# Fitting a helical minibinder to ATP synthase subunit F

A surface rich in small and aliphatic residues poses a chemical problem: it offers few side chains for hydrogen bonding, so a partner must recognize it largely by shape while accommodating its exposed backbone. Our example is a site on A-type ATP synthase subunit F from unclassified Candidatus Micrarchaeota, and the sequence shown may be one domain of that protein. All structures and binding effects here are computed, not measured.

Target sequence: MEKIIVIGDKQTALGFGVAGVKDSFEAKNNDAEELTAQVLAREDAGILVVTTEVMDSLSLKTRKTLQESSKPVVIVIPSTRESVGKGDDIAAMVKKAIGIELK

Starting binder, 76 residues: MTKKEIVKKEFLDVFISALQIIRLLKKINPRVFDFMRENAEDGLYDYAEEIKEEKGVDLSSLLKPLIKVREKVFNQ

In silico complex, binder last:
Amino acid sequence: MEKIIVIGDKQTALGFGVAGVKDSFEAKNNDAEELTAQVLAREDAGILVVTTEVMDSLSLKTRKTLQESSKPVVIVIPSTRESVGKGDDIAAMVKKAIGIELK
Amino acid sequence: MTKKEIVKKEFLDVFISALQIIRLLKKINPRVFDFMRENAEDGLYDYAEEIKEEKGVDLSSLLKPLIKVREKVFNQ
């Protein structure tokens, strides 16, 4: 069965892991190229999510390979929640669900 | 702020950020949502267990409410 793979900064990798994506990896320093190569070699990689910063750290050859890939389908996301948009109701849902004391 | 409260806040911030990103991914490519539903592990429990082992803070009382939030986001 095909899988979702995530390569990003520490918080992004942890966040996807928390949401249920087990193959979520932090790219540390200069290992982004190796992680990407491992994902491209996997027969079960259906979707690869990479952060913008990880994509920018890759060689031009690797970036072009990812941009042209049809399997995995490559999705580039920002590494911060500020780029997700305004008026996010998820924080409010969490605060309500746990009986938050923020107010 | 106590150590327990700091760890709880960090845990909640990561959870919120993850769901915000996944909701964005669902809008961009609905097949991502289908793959997640078929391949989801309960990473929330695993992460809470790591925090208990590493920092000694038990967040288990939060897990059921947060799973309900995750289900709402996944079903939207």

The binder uses three helices. The first lies against two target patches, Leu14 to Ala19 and Ile90 to Ile98. The second meets target Ile4, Val18, Val21 and Ile47, and the third runs along target Met93 to Ile98. Each mutant is built from, and compared with, the current lead, the best design so far.

## Ser17Thr and Met36Leu

In the prediction, Ser17Thr with Met36Leu appears beneficial to binding. In helix 1, Ser17 only grazes target Gln11, whereas threonine hydrogen-bonds to it and rests against both Gln11 and Thr80. In helix 2, Met36 sits on target Val21, while leucine makes light contact with Ile4, Ala19 and Val21.

Binder Ala18 gains target Val18 and Ala19, although binder Leu44 loses its backbone hydrogen bond to Val18. Threonine's extra methyl may improve the fit, but neither mutation can be credited alone. Both are carried forward.

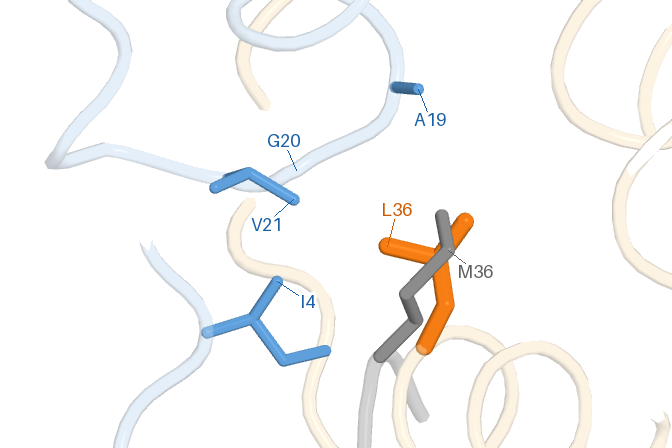
Met36Leu near target Ile4, Ala19 and Val21, with the old side chain gray, the new one orange and target residues blue. Dashes in these pictures mark polar contacts in a single prediction; a bond that most other predictions lack is treated as absent in the text.

## Ile16Tyr and Ile21Arg

Here's my read on Ile16Tyr with Ile21Arg: probably a loss in predicted affinity. Both sit in helix 1. Tyrosine keeps target Ile90 and Ala91 but gives up Val94. Arginine stays against target Phe16 and hydrogen-bonds to the backbone of Ser79 and Thr80, while surrendering isoleucine's packing against Gly15 and Thr80.

The new polar bonds may not repay the lost nonpolar fit, though either mutation could be responsible. Neither is kept.

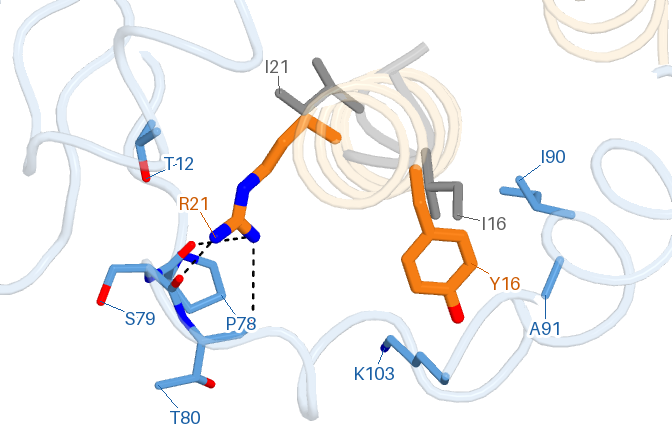
Ile21Arg and Ile16Tyr with target Ser79, Thr80, Ile90 and Ala91.

## Arg23Tyr

For Arg23Tyr, the computed call is worse. Arg23, in helix 1, forms a salt bridge with target Asp89 and leans on Ile90. Tyrosine retains Ile90 and adds target Lys86, but a neutral ring cannot pair charges with a carboxylate. The missing salt bridge is the likeliest cause, although contacts also shift elsewhere along the helix. Arg23 stays.

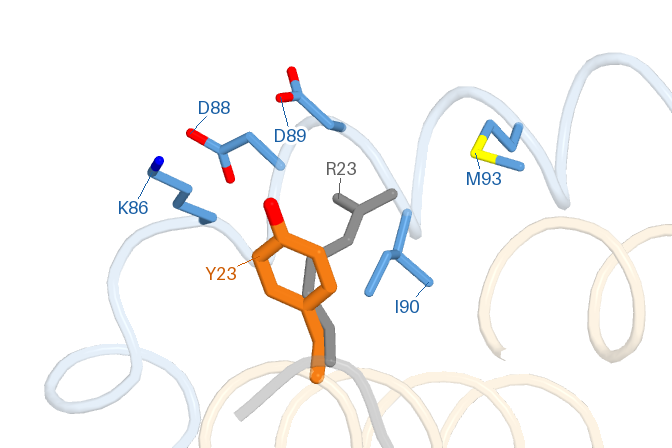
Arg23Tyr beside target Lys86, Asp89 and Ile90.

## Leu36Ile and Leu66Phe

In terms of modelled binding, Leu36Ile with Leu66Phe presumably makes the binder inferior to the current lead. Isoleucine replaces leucine's glancing contacts with packing against target Phe16 and Val21. In helix 3, phenylalanine keeps target Ile98 and adds Val94.

Both changes look attractive locally, yet binder Ala18 loses target Val18 and Ala19, and binder Ile21 loses Gly15. The new shapes may nudge helix 1 out of its seat. Both leucines remain.

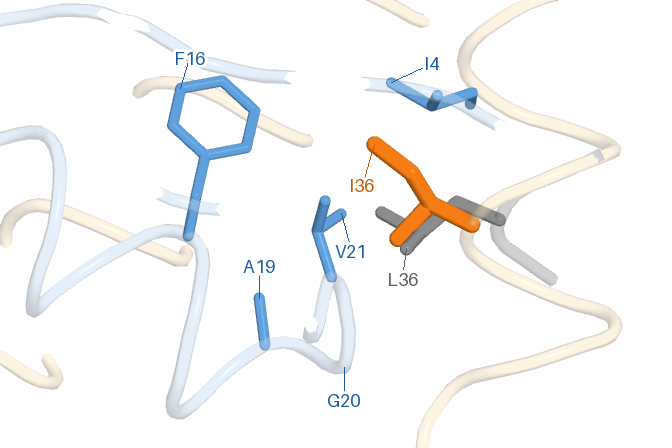
Leu36Ile among target Ile4, Phe16, Ala19 and Val21.

## Leu36Gly

As a result of Leu36Gly, predicted affinity toward the target is lost. Leucine only brushes target Ile4, Ala19 and Val21, but glycine makes no lasting contact at all. The hydrogen bond from binder Thr17 to target Gln11 also disappears.

Glycine removes bulk and favors helices poorly, so leucine may be supporting the binder's shape more than its light contacts suggest. The lead is unchanged.

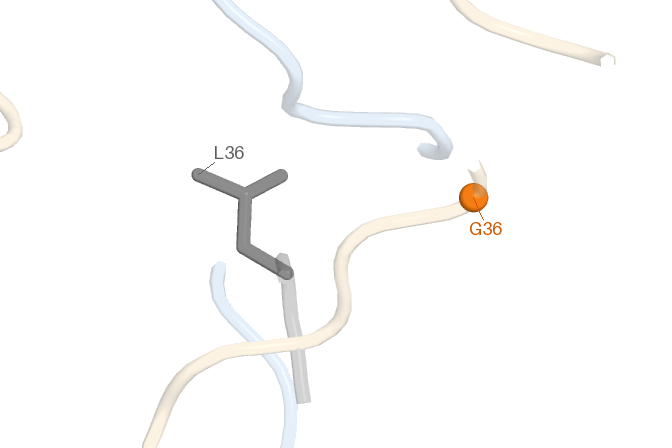
Leu36Gly, with the old binder laid onto the new pose and no target residue near enough to draw.

## Phe35His

With Phe35His, the modelled association with the target seems to improve. This helix 2 position lies against target Ile4 with either ring, and the one added contact is distant, between binder Pro65 and target Glu101.

The contacts do not readily explain the gain. A smaller, more polar ring might suit a spot close to target Glu2, but that is conjecture. His35 joins the lead.

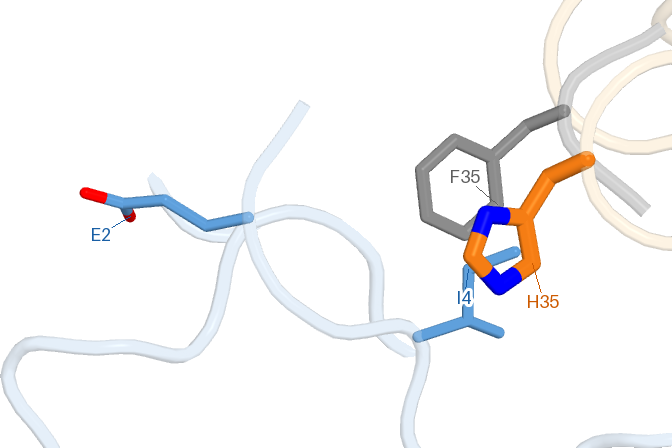
Phe35His next to target Glu2 and Ile4.

## Val14Trp and His35Leu

Val14Trp with His35Leu appears strongly detrimental to predicted binding. Val14, in helix 1, nestles against target Leu14 and Val18; tryptophan instead lies against the polar Lys10 and Gln11. Leucine at binder position 35 scarcely reaches target Ile4.

Further along the binder, Ile21, Leu24 and Asn29 lose target Gly15, Ile77 and Ile75, respectively. An indole too large for valine's niche could explain such widespread disturbance, but its effect is not isolated. Both mutations are dropped.

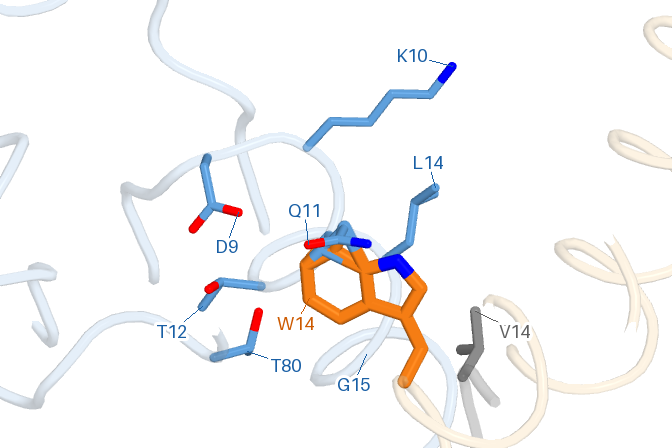
Val14Trp with target Lys10, Gln11 and Leu14.

## Thr17Ala and Val69Ile

My read on Thr17Ala with Val69Ile is a probable loss in computed affinity. Alanine has no hydroxyl, so the hydrogen bond to target Gln11 goes, leaving only a faint touch on Thr80. In helix 3, isoleucine extends valine's contact with target Met93 to Val94 and Ala97.

However, binder Pro65 loses target Ala97 and binder Lys72 loses Met93. The larger side chain may simply take surface from its neighbors. The lead keeps Thr17 and Val69.

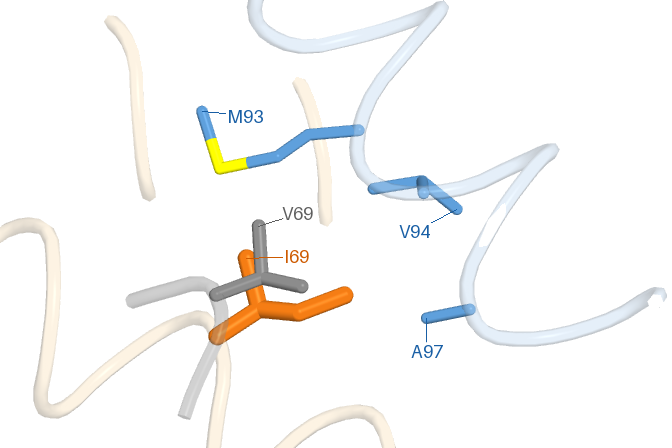
Val69Ile against target Met93, Val94 and Ala97.

## Leu44Lys

The predicted call on Leu44Lys: far worse. Leu44, in helix 2, covers target Val18. With lysine, the binder cannot be placed reliably on the target, so there are no new contacts to interpret. A reasonable inference is that a charged amine is costly to strip of water beside a nonpolar valine. Leu44 is retained.

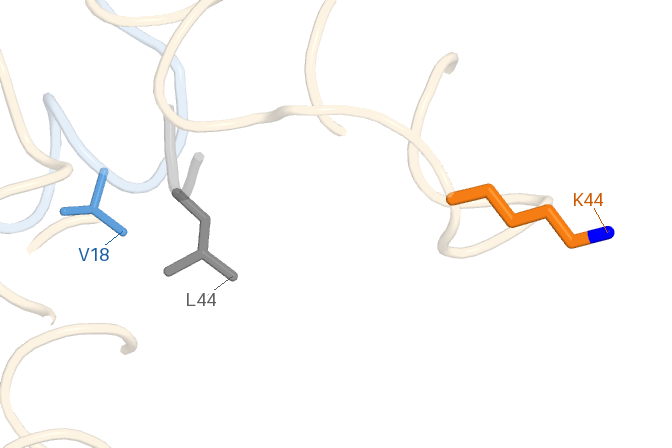
Leu44Lys near target Val18, with the mutant laid onto the earlier design's pose.

## Leu44Ile and Val69Ile

For binding the target, Leu44Ile with Val69Ile is expected to leave the binder inferior to the current lead. Ile44 still meets target Val18, and Ile69 again spans target Met93, Val94 and Ala97. Binder Pro65 again loses Ala97, while helix 1 loses contacts with target Gly15 and Ile77.

Two unfavorable mutants now share Val69Ile, which casts suspicion on it without isolating it. Isoleucine's branching near the backbone could also matter at position 44. Neither is adopted.

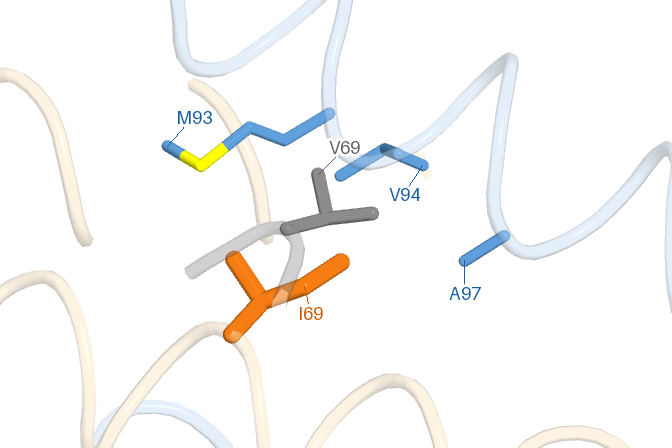
Val69Ile in this mutant, with target Met93, Val94 and Ala97.

## Gln20Leu and Arg70Tyr

As a result of Gln20Leu and Arg70Tyr, a great deal of predicted affinity is gained. In helix 1, leucine meets the same target residues as glutamine, Val84 and Ile90, but offers them hydrocarbon in place of an amide. In helix 3, Arg70 has no persistent partner on the target, whereas tyrosine hydrogen-bonds to the backbone of Val18.

Binder His35 also gains a hydrogen bond to the backbone of target Gly20. Better nonpolar matching and satisfied backbone groups may both contribute. This mutant becomes the current lead.

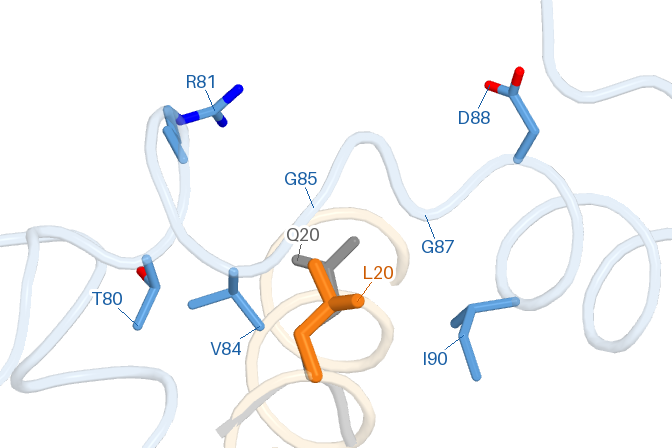
Gln20Leu beside target Val84, Gly87 and Ile90.

## Ile28Tyr and Tyr70Ala

With Ile28Tyr and Tyr70Ala, the computed association seems to deteriorate sharply. At the end of helix 1, Ile28 skims target Ile75 and Ile77, and tyrosine skims only Ile75. Alanine at position 70 cannot reach the backbone of target Val18, and binder Val14 and Ala18 lose that valine too.

This fits an anchoring role for Tyr70, although the other mutation may share the blame. Both are discarded.

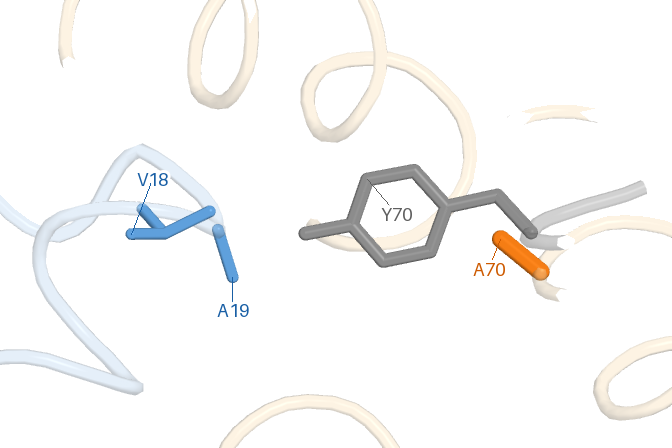
Tyr70Ala with target Val18 and Ala19.

## Ile21Lys

Ile21Lys appears inconsequential for predicted binding. Isoleucine contacts target Gly15, Phe16 and Thr80. Lysine keeps Phe16, adds Ile77 and hydrogen-bonds to the backbone of target Pro78. Its methylenes plausibly stand in for isoleucine while its amine finds a partner, making an even trade. The lead retains Ile21.

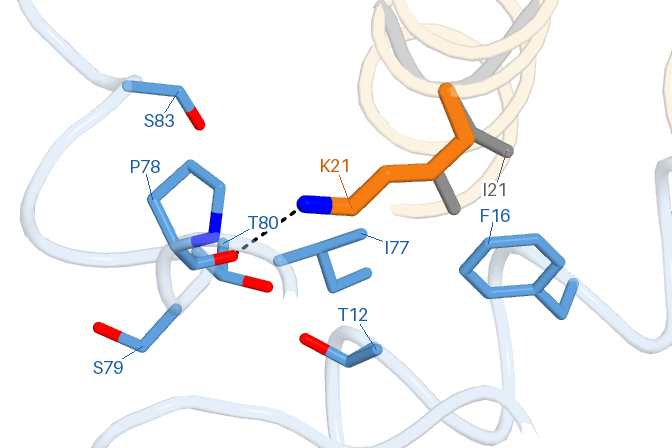
Ile21Lys among target Phe16, Ile77, Pro78 and Thr80.

## Thr17Ser

Here's my read on Thr17Ser: probably no real difference in modelled affinity. Serine preserves the hydrogen bond to target Gln11 and the contact with Thr80, losing the packing against Gln11 and Gly15. The methyl therefore seems dispensable in this background, a reason not to credit the earlier gain to threonine alone. Thr17 stays.

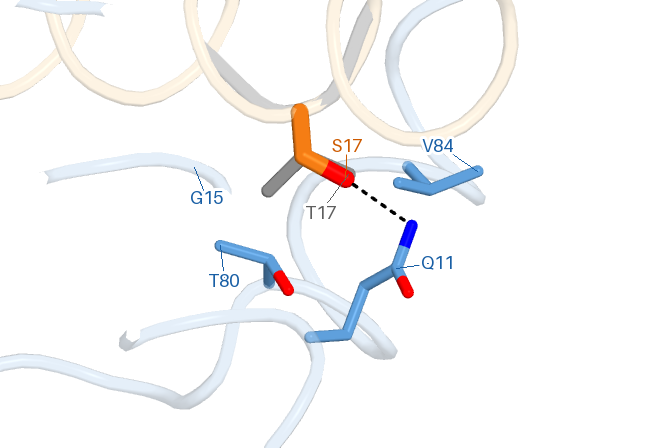
Thr17Ser near target Gln11, Gly15 and Thr80.

## Leu20Met and Leu25Ser

For Leu20Met with Leu25Ser, the computed call is no difference. Methionine keeps target Ile90 and exchanges Val84 for Gly87, remaining a nonpolar partner. Serine, further along helix 1, abandons leucine's contact with target Phe16. That contact may be expendable because binder Ile21 also covers the ring, or the two mutations may offset each other. Neither is carried forward.

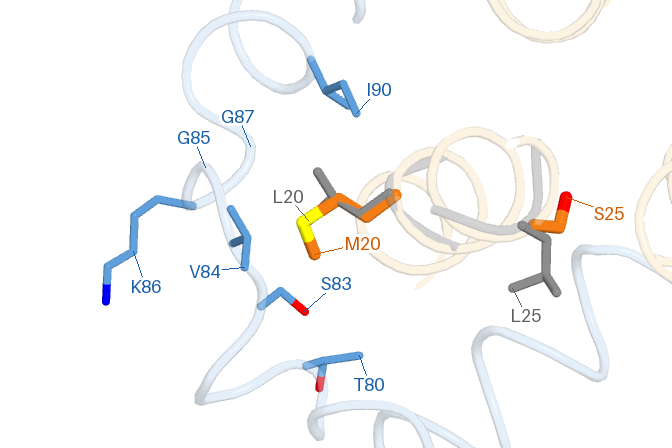
Leu20Met and Leu25Ser, with target Val84, Gly87 and Ile90.

## Arg31Tyr

In terms of predicted binding, Arg31Tyr presumably puts the binder on par with the current lead. Arg31, in helix 2, rests on target Ile47. Tyrosine keeps that contact and adds Ile4, while binder Leu20 loses target Ile90. The gain and loss may cancel, and Arg31 remains.

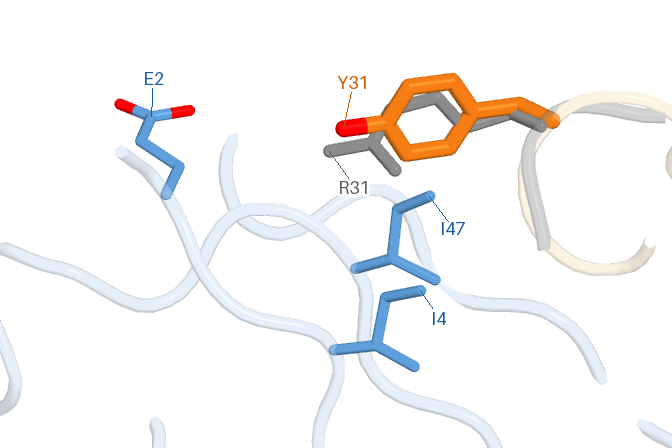
Arg31Tyr beside target Glu2, Ile4 and Ile47.

## The resulting design

The best design carries Ser17Thr, Gln20Leu, Phe35His, Met36Leu and Arg70Tyr. It is predicted to bind far better than the starting binder, and its interface is modelled with confidence.

Final sequence: MTKKEIVKKEFLDVFITALLIIRLLKKINPRVFDHLRENAEDGLYDYAEEIKEEKGVDLSSLLKPLIKVYEKVFNQ

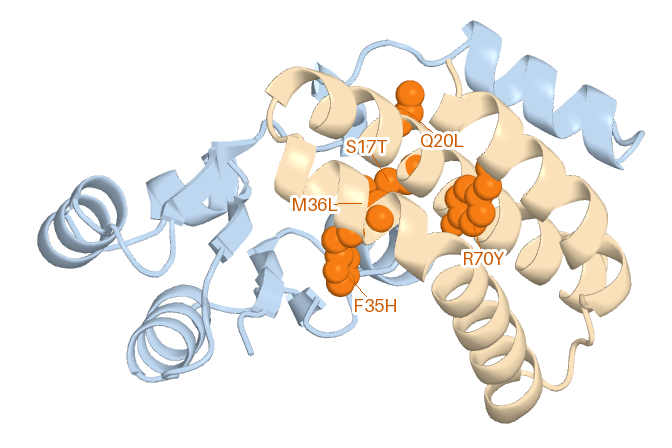
The whole final complex, with the target pale blue, the binder pale orange and side chains that differ from the start as orange spheres.

## What this target wants

The predictions favor a close nonpolar enclosure of target Val18, built from binder Val14, Ala18, Leu44 and Tyr47. They also favor aliphatic side chains at binder positions 16 and 20 against target Ile90, with Leu66 and Val69 continuing along that target helix.

Polar groups do well where they have specific partners. Binder Arg23 pairs with target Asp89, a small hydroxyl residue at position 17 meets target Gln11, and binder His35 and Tyr70 reach the target backbone at Gly20 and Val18. The largest predicted gain comes from Leu20 and Tyr70 together. Binder positions 21 and 31 allow some latitude, accepting lysine and tyrosine, respectively.

The predictions disfavor lysine at binder position 44, glycine at 36 and tyrosine in place of Arg23. Less certainly, because the mutations come in pairs, they disfavor extra bulk at 14, 16, 66 and 69 and shortening Tyr70. A side chain that adds contacts here often comes with losses elsewhere, so judge each mutation across the whole interface.